Engineer: The target is Protease I from Microbacteriaceae: MPALDGKRIALLVTNYGVEEAELADPRQAVEDAGGDPVIVAVEDSPVQSLVGDKDPGRTFTPDALMGEVSADDFDALIIPGGTINADNLRLQEDGIDLVAAFIDAGKPIAAICHGPWALVETGQLAEKTLTSYPSLQTDIINAGADWVDESVHVDDAGGWTLVTSRTPDDMEDFTRELVRVFREASGSRQADA

The starting minibinder, 63 residues long, is: NLLVALYDYLRRRYQRFGARRQARRTAGSGESEAAHQRDRLKVRRMRMILDRMKVLILRAAAR

This is the structural model for those sequences.
Amino acid sequence: MPALDGKRIALLVTNYGVEEAELADPRQAVEDAGGDPVIVAVEDSPVQSLVGDKDPGRTFTPDALMGEVSADDFDALIIPGGTINADNLRLQEDGIDLVAAFIDAGKPIAAICHGPWALVETGQLAEKTLTSYPSLQTDIINAGADWVDESVHVDDAGGWTLVTSRTPDDMEDFTRELVRVFREASGSRQADA
Amino acid sequence: NLLVALYDYLRRRYQRFGARRQARRTAGSGESEAAHQRDRLKVRRMRMILDRMKVLILRAAAR
């Protein structure tokens, strides 16, 4: 059985500024593991990625809109970075409500680079341990968490598992650990509700 | 357990408030930006309180 067979995985982005590798590579890793990666964006327009926060990358077609889905539709969540993307994402009420719903349901989350700004915005990081792009260290500590400088960190405190990494250089470790963690996720929603 | 019961009660209140807020956004109620900002901050405060209670519950269970 493929590790993520039957799993639907949300990748949460705004429509501009995601770091290309941080969307594309986890999406490919989920697909390679037999899972269903679903790009969840703000609006029904192309997602414009960037490389190194400045050079245009590929565009991606959203599969769903954050105002139209719920955490019950998915088994796990991936929050890519990109400075502009992550800065705008924390202002999206529907996006932050969705992240909070994953946490409340005990569903696993993977976040990379600036992606943890969305977690800061939920107010639900107390006593967690995580990494990120280094500039988020103070924000994460102020949110009540411990920050570590690791290529990947897996934290299961507080009844939900969080996988974090710092930059695209950490992608191999990030994708390996998120697939492992997401494989163990309990069912996404009650069957035949 | 009393702490768990209080947590469940407050979690239900948080969920009802969130549902009412979402319904107002969907209905296009014409609420001001200031009203939206107040609701967003209230929701964040409620989440922070619940999160800290969950930490306490899990610590007590772990002994």

Where do they meet?

Analyst: Two binder helices lie across a largely acidic surface. Binder arginines pair with target E93, D94, D97 and E121, which sit in helices, while the later part of binder helix 2 follows the target loops around G123 to E127 and G158. All structures and binding effects here are computed estimates that await experimental testing.

Engineer: I'm worried R25→V might wreck binding. Should I be?

Analyst: Yes, binding is predicted to worsen sharply. In binder helix 1, R25 rests against target E93 and forms salt bridges with E93, D94 and D97. Valine is short and uncharged, so it probably leaves that acidic cluster without a key partner. The variant has no reliable docked position.

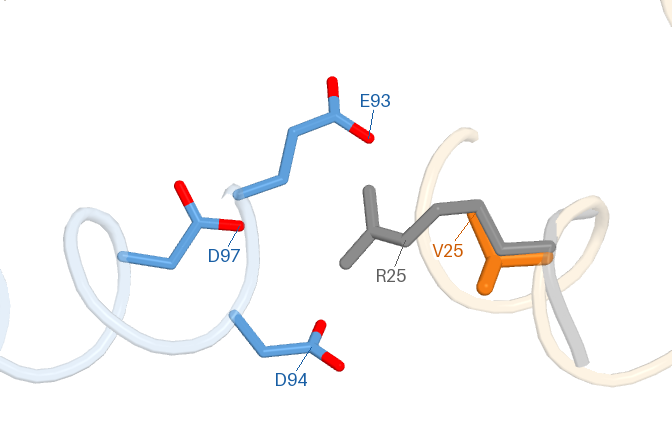
R25→V overlaid on the earlier pose near target E93, D94 and D97, with the old side chain gray, the new one orange and target residues blue. Only one of the repeated predictions is pictured each time, with dashes for its possible hydrogen bonds; some don't hold up in repeat predictions, and the text doesn't count them.

Engineer: Briefly: R47→L and binding?

Analyst: Greatly impairs it, by prediction. From binder helix 2, R47 pairs with target D97, lies against A100, T122 and Q124, and hydrogen-bonds to the T122 backbone. Leucine can pack but cannot make those polar links, which may be why no dependable complex emerges.

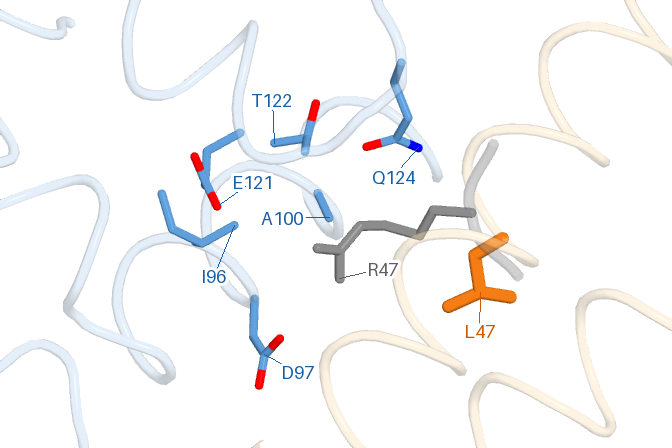
R47→L overlaid on the earlier pose, with target I96, D97, A100, E121, T122 and Q124.

Engineer: Does binding rise after L58→E?

Analyst: No, it is predicted to fall. L58, late in binder helix 2, sits against target G158. With glutamate the placement becomes uncertain, perhaps because a charged group is costly to press against a glycine loop.

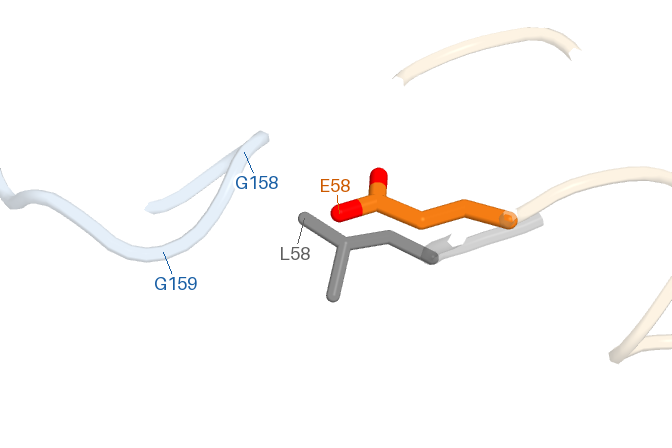
L58→E beside target G158 and G159.

Engineer: Would R40→E with M48→H be a step backward?

Analyst: Yes, predicted binding worsens severely, with no clear docking. In binder helix 2, R40 touches target E93 and pairs with E121, while M48 covers target G123. Glutamate likely repels those acids, and histidine may fit less well than flexible methionine, but their effects can't be separated.

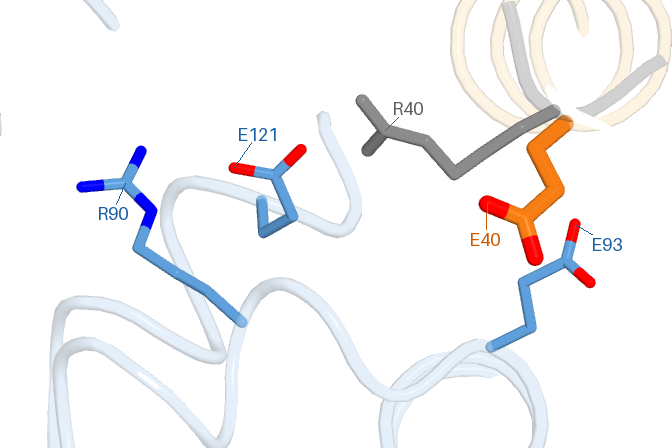
R40→E overlaid on the earlier pose, with target R90, E93 and E121.

Engineer: With K54→S, would the binder hold on more firmly?

Analyst: No, far less firmly in the prediction. Binder K54, on helix 2, donates a hydrogen bond to the backbone of target G158. Serine is probably too short to reach it, and the binder's position is left unresolved. The start remains the running best.

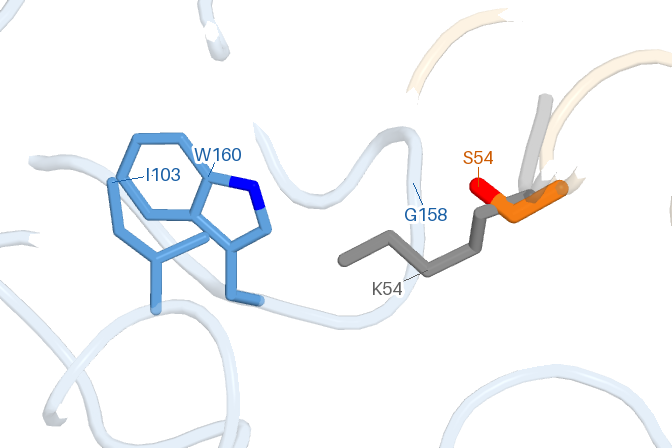
K54→S near target I103, G158 and W160.

Engineer: Should I worry that D51→S might wreck binding?

Analyst: No, it is expected to enhance it. On binder helix 2, D51 packs against target Q124 and hydrogen-bonds to the A126 backbone. Serine keeps only the packing. Elsewhere, binder Y14 gains a hydrogen bond to target D104, and binder R47 loses touch with target T122. Shedding a negative charge near an acidic surface may outweigh the lost bond. This becomes the running best.

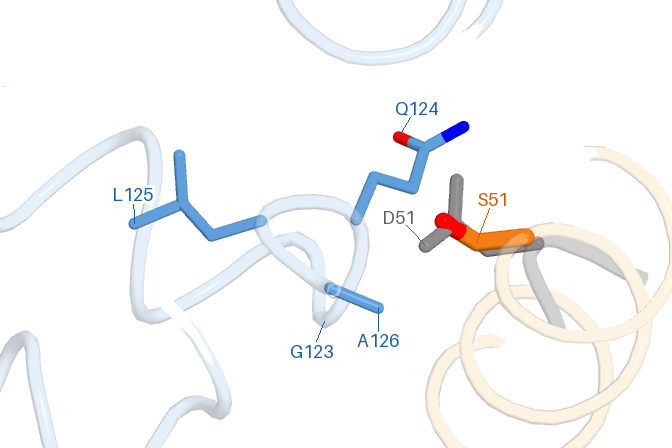
D51→S beside target G123, Q124, L125 and A126.

Engineer: In brief: R40→K plus S51→Y, and binding?

Analyst: Heavily impairs it, as modelled, leaving no trustworthy arrangement. Lysine keeps binder R40's charge but may not reproduce its contacts with target E93 and E121. Tyrosine may crowd the loop where binder S51 meets target Q124. Either or both could be responsible.

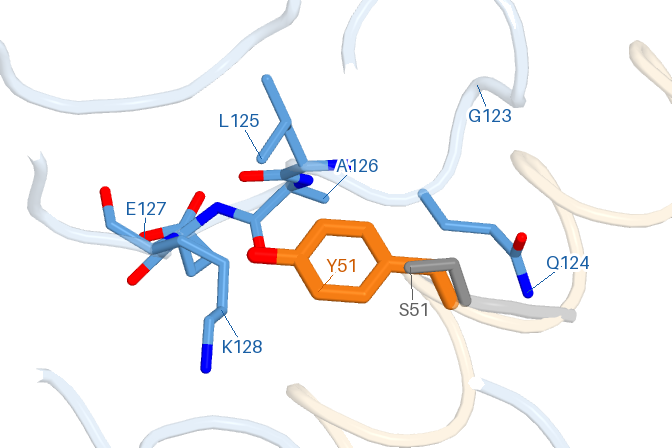
S51→Y overlaid on the earlier pose, along target G123 to K128.

Engineer: Tell me whether binding rises after G18→N.

Analyst: Yes, predicted binding rises. G18, in binder helix 1, has no lasting target contact, and asparagine only grazes target D97. Binder Q22 gains a hydrogen bond to D97, while binder Y14 loses its bond to target D104. Replacing flexible glycine may also steady the helix. N18 joins S51 in the running best.

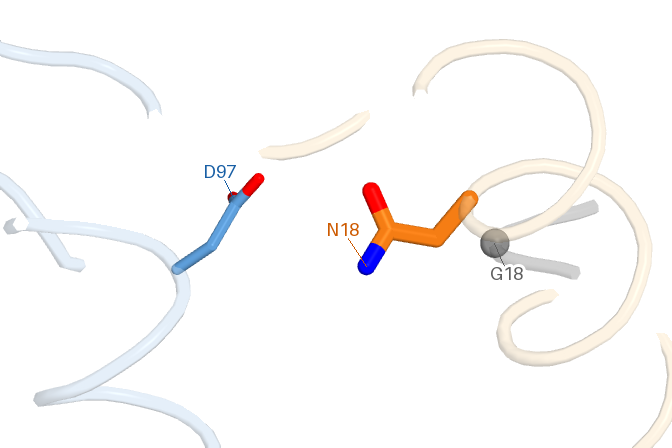
G18→N near target D97.

Engineer: Would N18→Q with R40→A set the binder back?

Analyst: Yes, a long way, by prediction, and no convincing complex forms. Glutamine lengthens a binder side chain that only brushes target D97. Alanine cannot supply binder R40's salt bridge to target E121, its packing against E93 or its hydrogen bond to the target R90 backbone. That loss is a plausible cause, though neither change is tested alone.

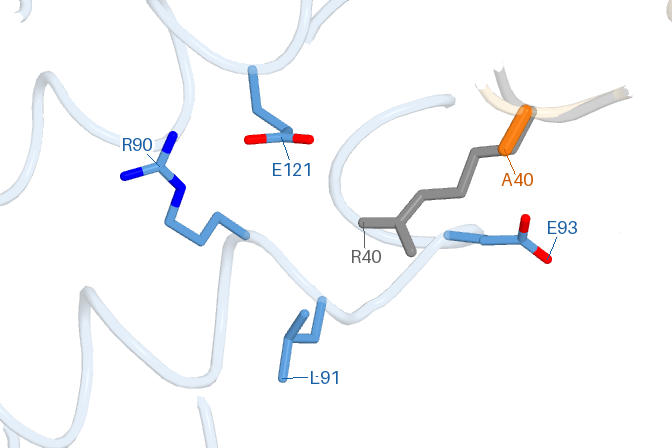
R40→A overlaid on the earlier pose, with target R90, L91, E93 and E121.

Engineer: Given N18→H and S51→D, would the binder grip more firmly?

Analyst: No, the computed grip is much weaker. Binder H18 goes beyond asparagine's light touch, packing and hydrogen-bonding with target D97. Binder D51 keeps the contact with target Q124 and regains the A126 backbone bond. Binder R47 and K54 also recover contacts with target T122 and G158, respectively, but binder R21 loses its salt bridge to D97. That loss and the restored negative charge may outweigh all the added contacts.

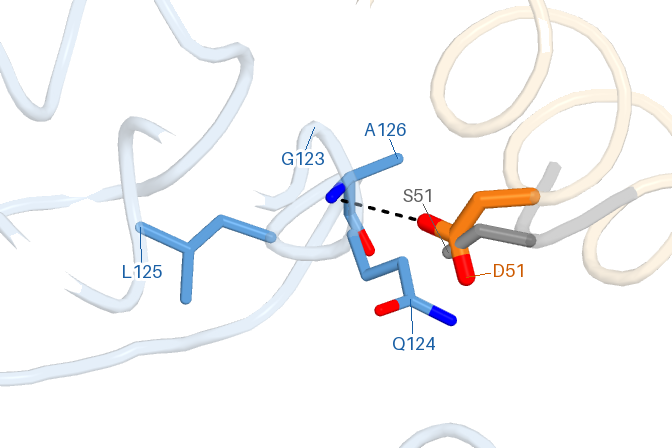
S51→D beside target G123, Q124, L125 and A126.

Engineer: I'm worried about what Q22→R does to binding. Should I be?

Analyst: No, predicted binding stays about the same. On binder helix 1, glutamine's hydrogen bond to target D97 gives way to a salt bridge and packing, and binder R47 regains contact with target T122. D97 already has arginine partners, so another may add little. The running best keeps Q22.

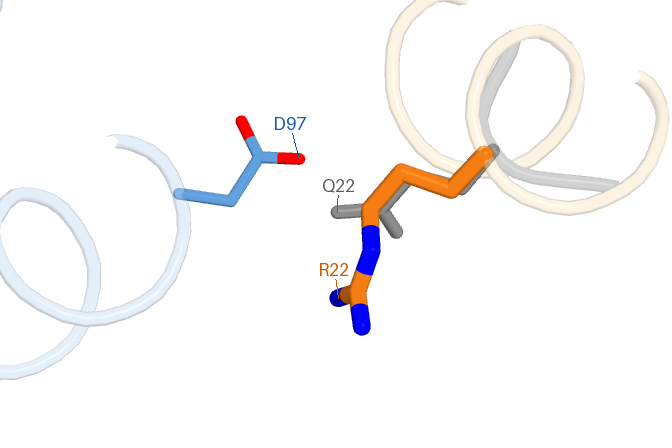
Q22→R beside target D97.

Engineer: Briefly: R11→F with H36→R, and binding?

Analyst: Improves it, according to the prediction. Neither original residue contacts the target consistently. Now F11 on binder helix 1 lies against target D104, and R36 on binder helix 2 forms a salt bridge with target E93. Binder Y14 regains its hydrogen bond to D104, and binder Q22 settles against target D97. Both packing and charge pairing could contribute, and both changes enter the running best.

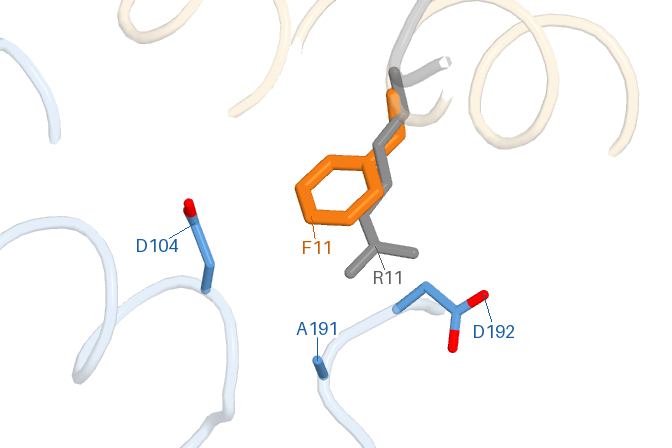
R11→F near target D104, A191 and D192.

Engineer: Does binding rise after Y7→F and R40→H?

Analyst: No, it is expected to fall. Position 7 in binder helix 1 makes no regular target contact with either ring. Binder R40, which in the running best only packs against target E93, trades that for a histidine hydrogen bond to target E121. Losing arginine's reach and charge may hurt, but an effect of F7 can't be excluded.

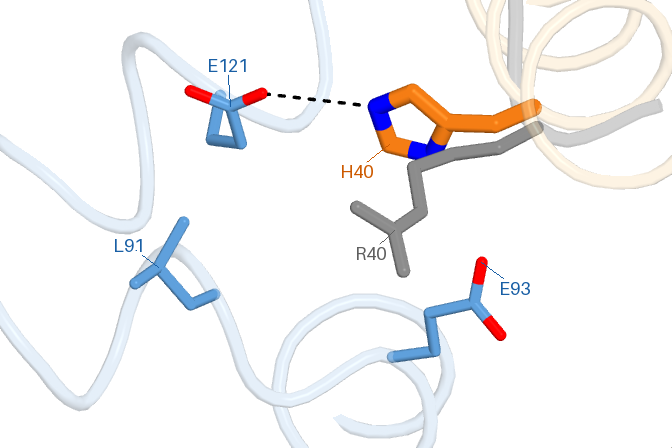
R40→H near target L91, E93 and E121.

Engineer: Would F11→H be a step backward?

Analyst: No, the prediction is more like standing still. Either ring lies against target D104. Histidine adds a hydrogen bond to it while binder Y14 loses its own, possibly an even trade. The running best keeps F11.

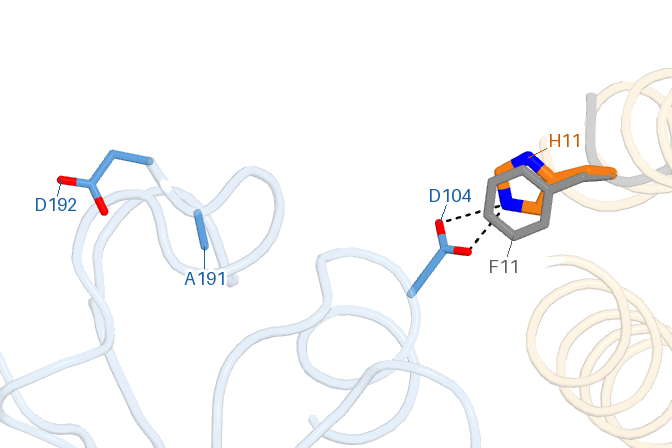
F11→H near target D104, A191 and D192.

Engineer: With R47→S, would the binder hold the target more firmly?

Analyst: No, far less firmly, as modelled, and without a settled placement. Binder R47 pairs with target D97 and lies along A100 and Q124. Small, polar serine fares poorly, as greasy leucine does, suggesting that this position needs length and positive charge together.

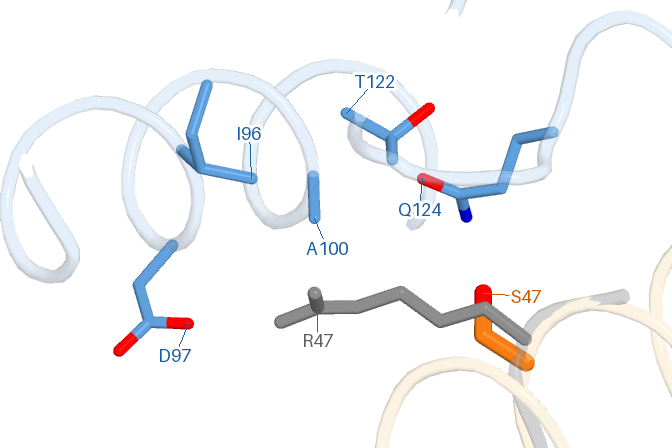
R47→S overlaid on the earlier pose, with target I96, D97, A100, T122 and Q124.

Engineer: Which design ranks highest overall?

Analyst: The one carrying R11→F, G18→N, H36→R and D51→S. It is predicted to bind far better than the start, with a confidently modelled interface: NLLVALYDYLFRRYQRFNARRQARRTAGSGESEAARQRDRLKVRRMRMILSRMKVLILRAAAR

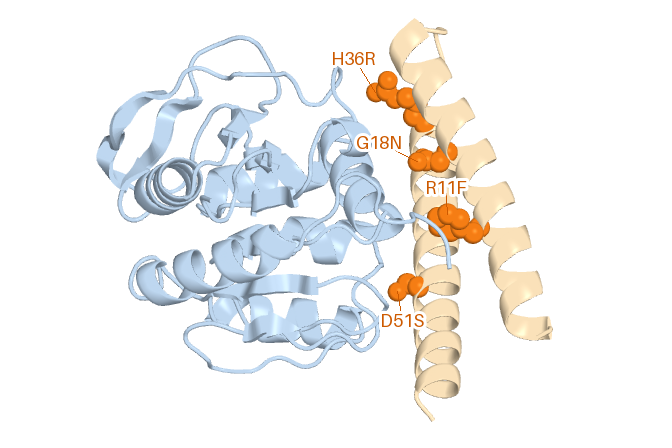
The whole final complex, with the target pale blue, the binder pale orange and side chains that differ from the start as orange spheres.

Engineer: So what does this target want from a binder?

Analyst: The predictions favor long, positive side chains facing its acids. Binder R21, R25, R36 and R47 serve the target's E93, D94 and D97 cluster, binder R40 and R44 lie by target E93 and E121, and binder R59 pairs with target E127. Along the target loops, they favor nonpolar packing from binder M48, V55 and L58, with small, neutral serine at 51. Lysine is preferred to serine at binder 54, though the final contacts don't explain why.

On binder helix 1, they favor asparagine over glycine at 18, accept glutamine or arginine at 22, and accept phenylalanine or histidine at 11, which joins Y14 against target D104. They disfavor shortening and neutralizing binder R25 or R47, and placing acids at 51 or 58. Every variant replacing binder R40 also ranks lower, although always alongside another change. An extra hydrogen bond or salt bridge does not by itself ensure better predicted binding.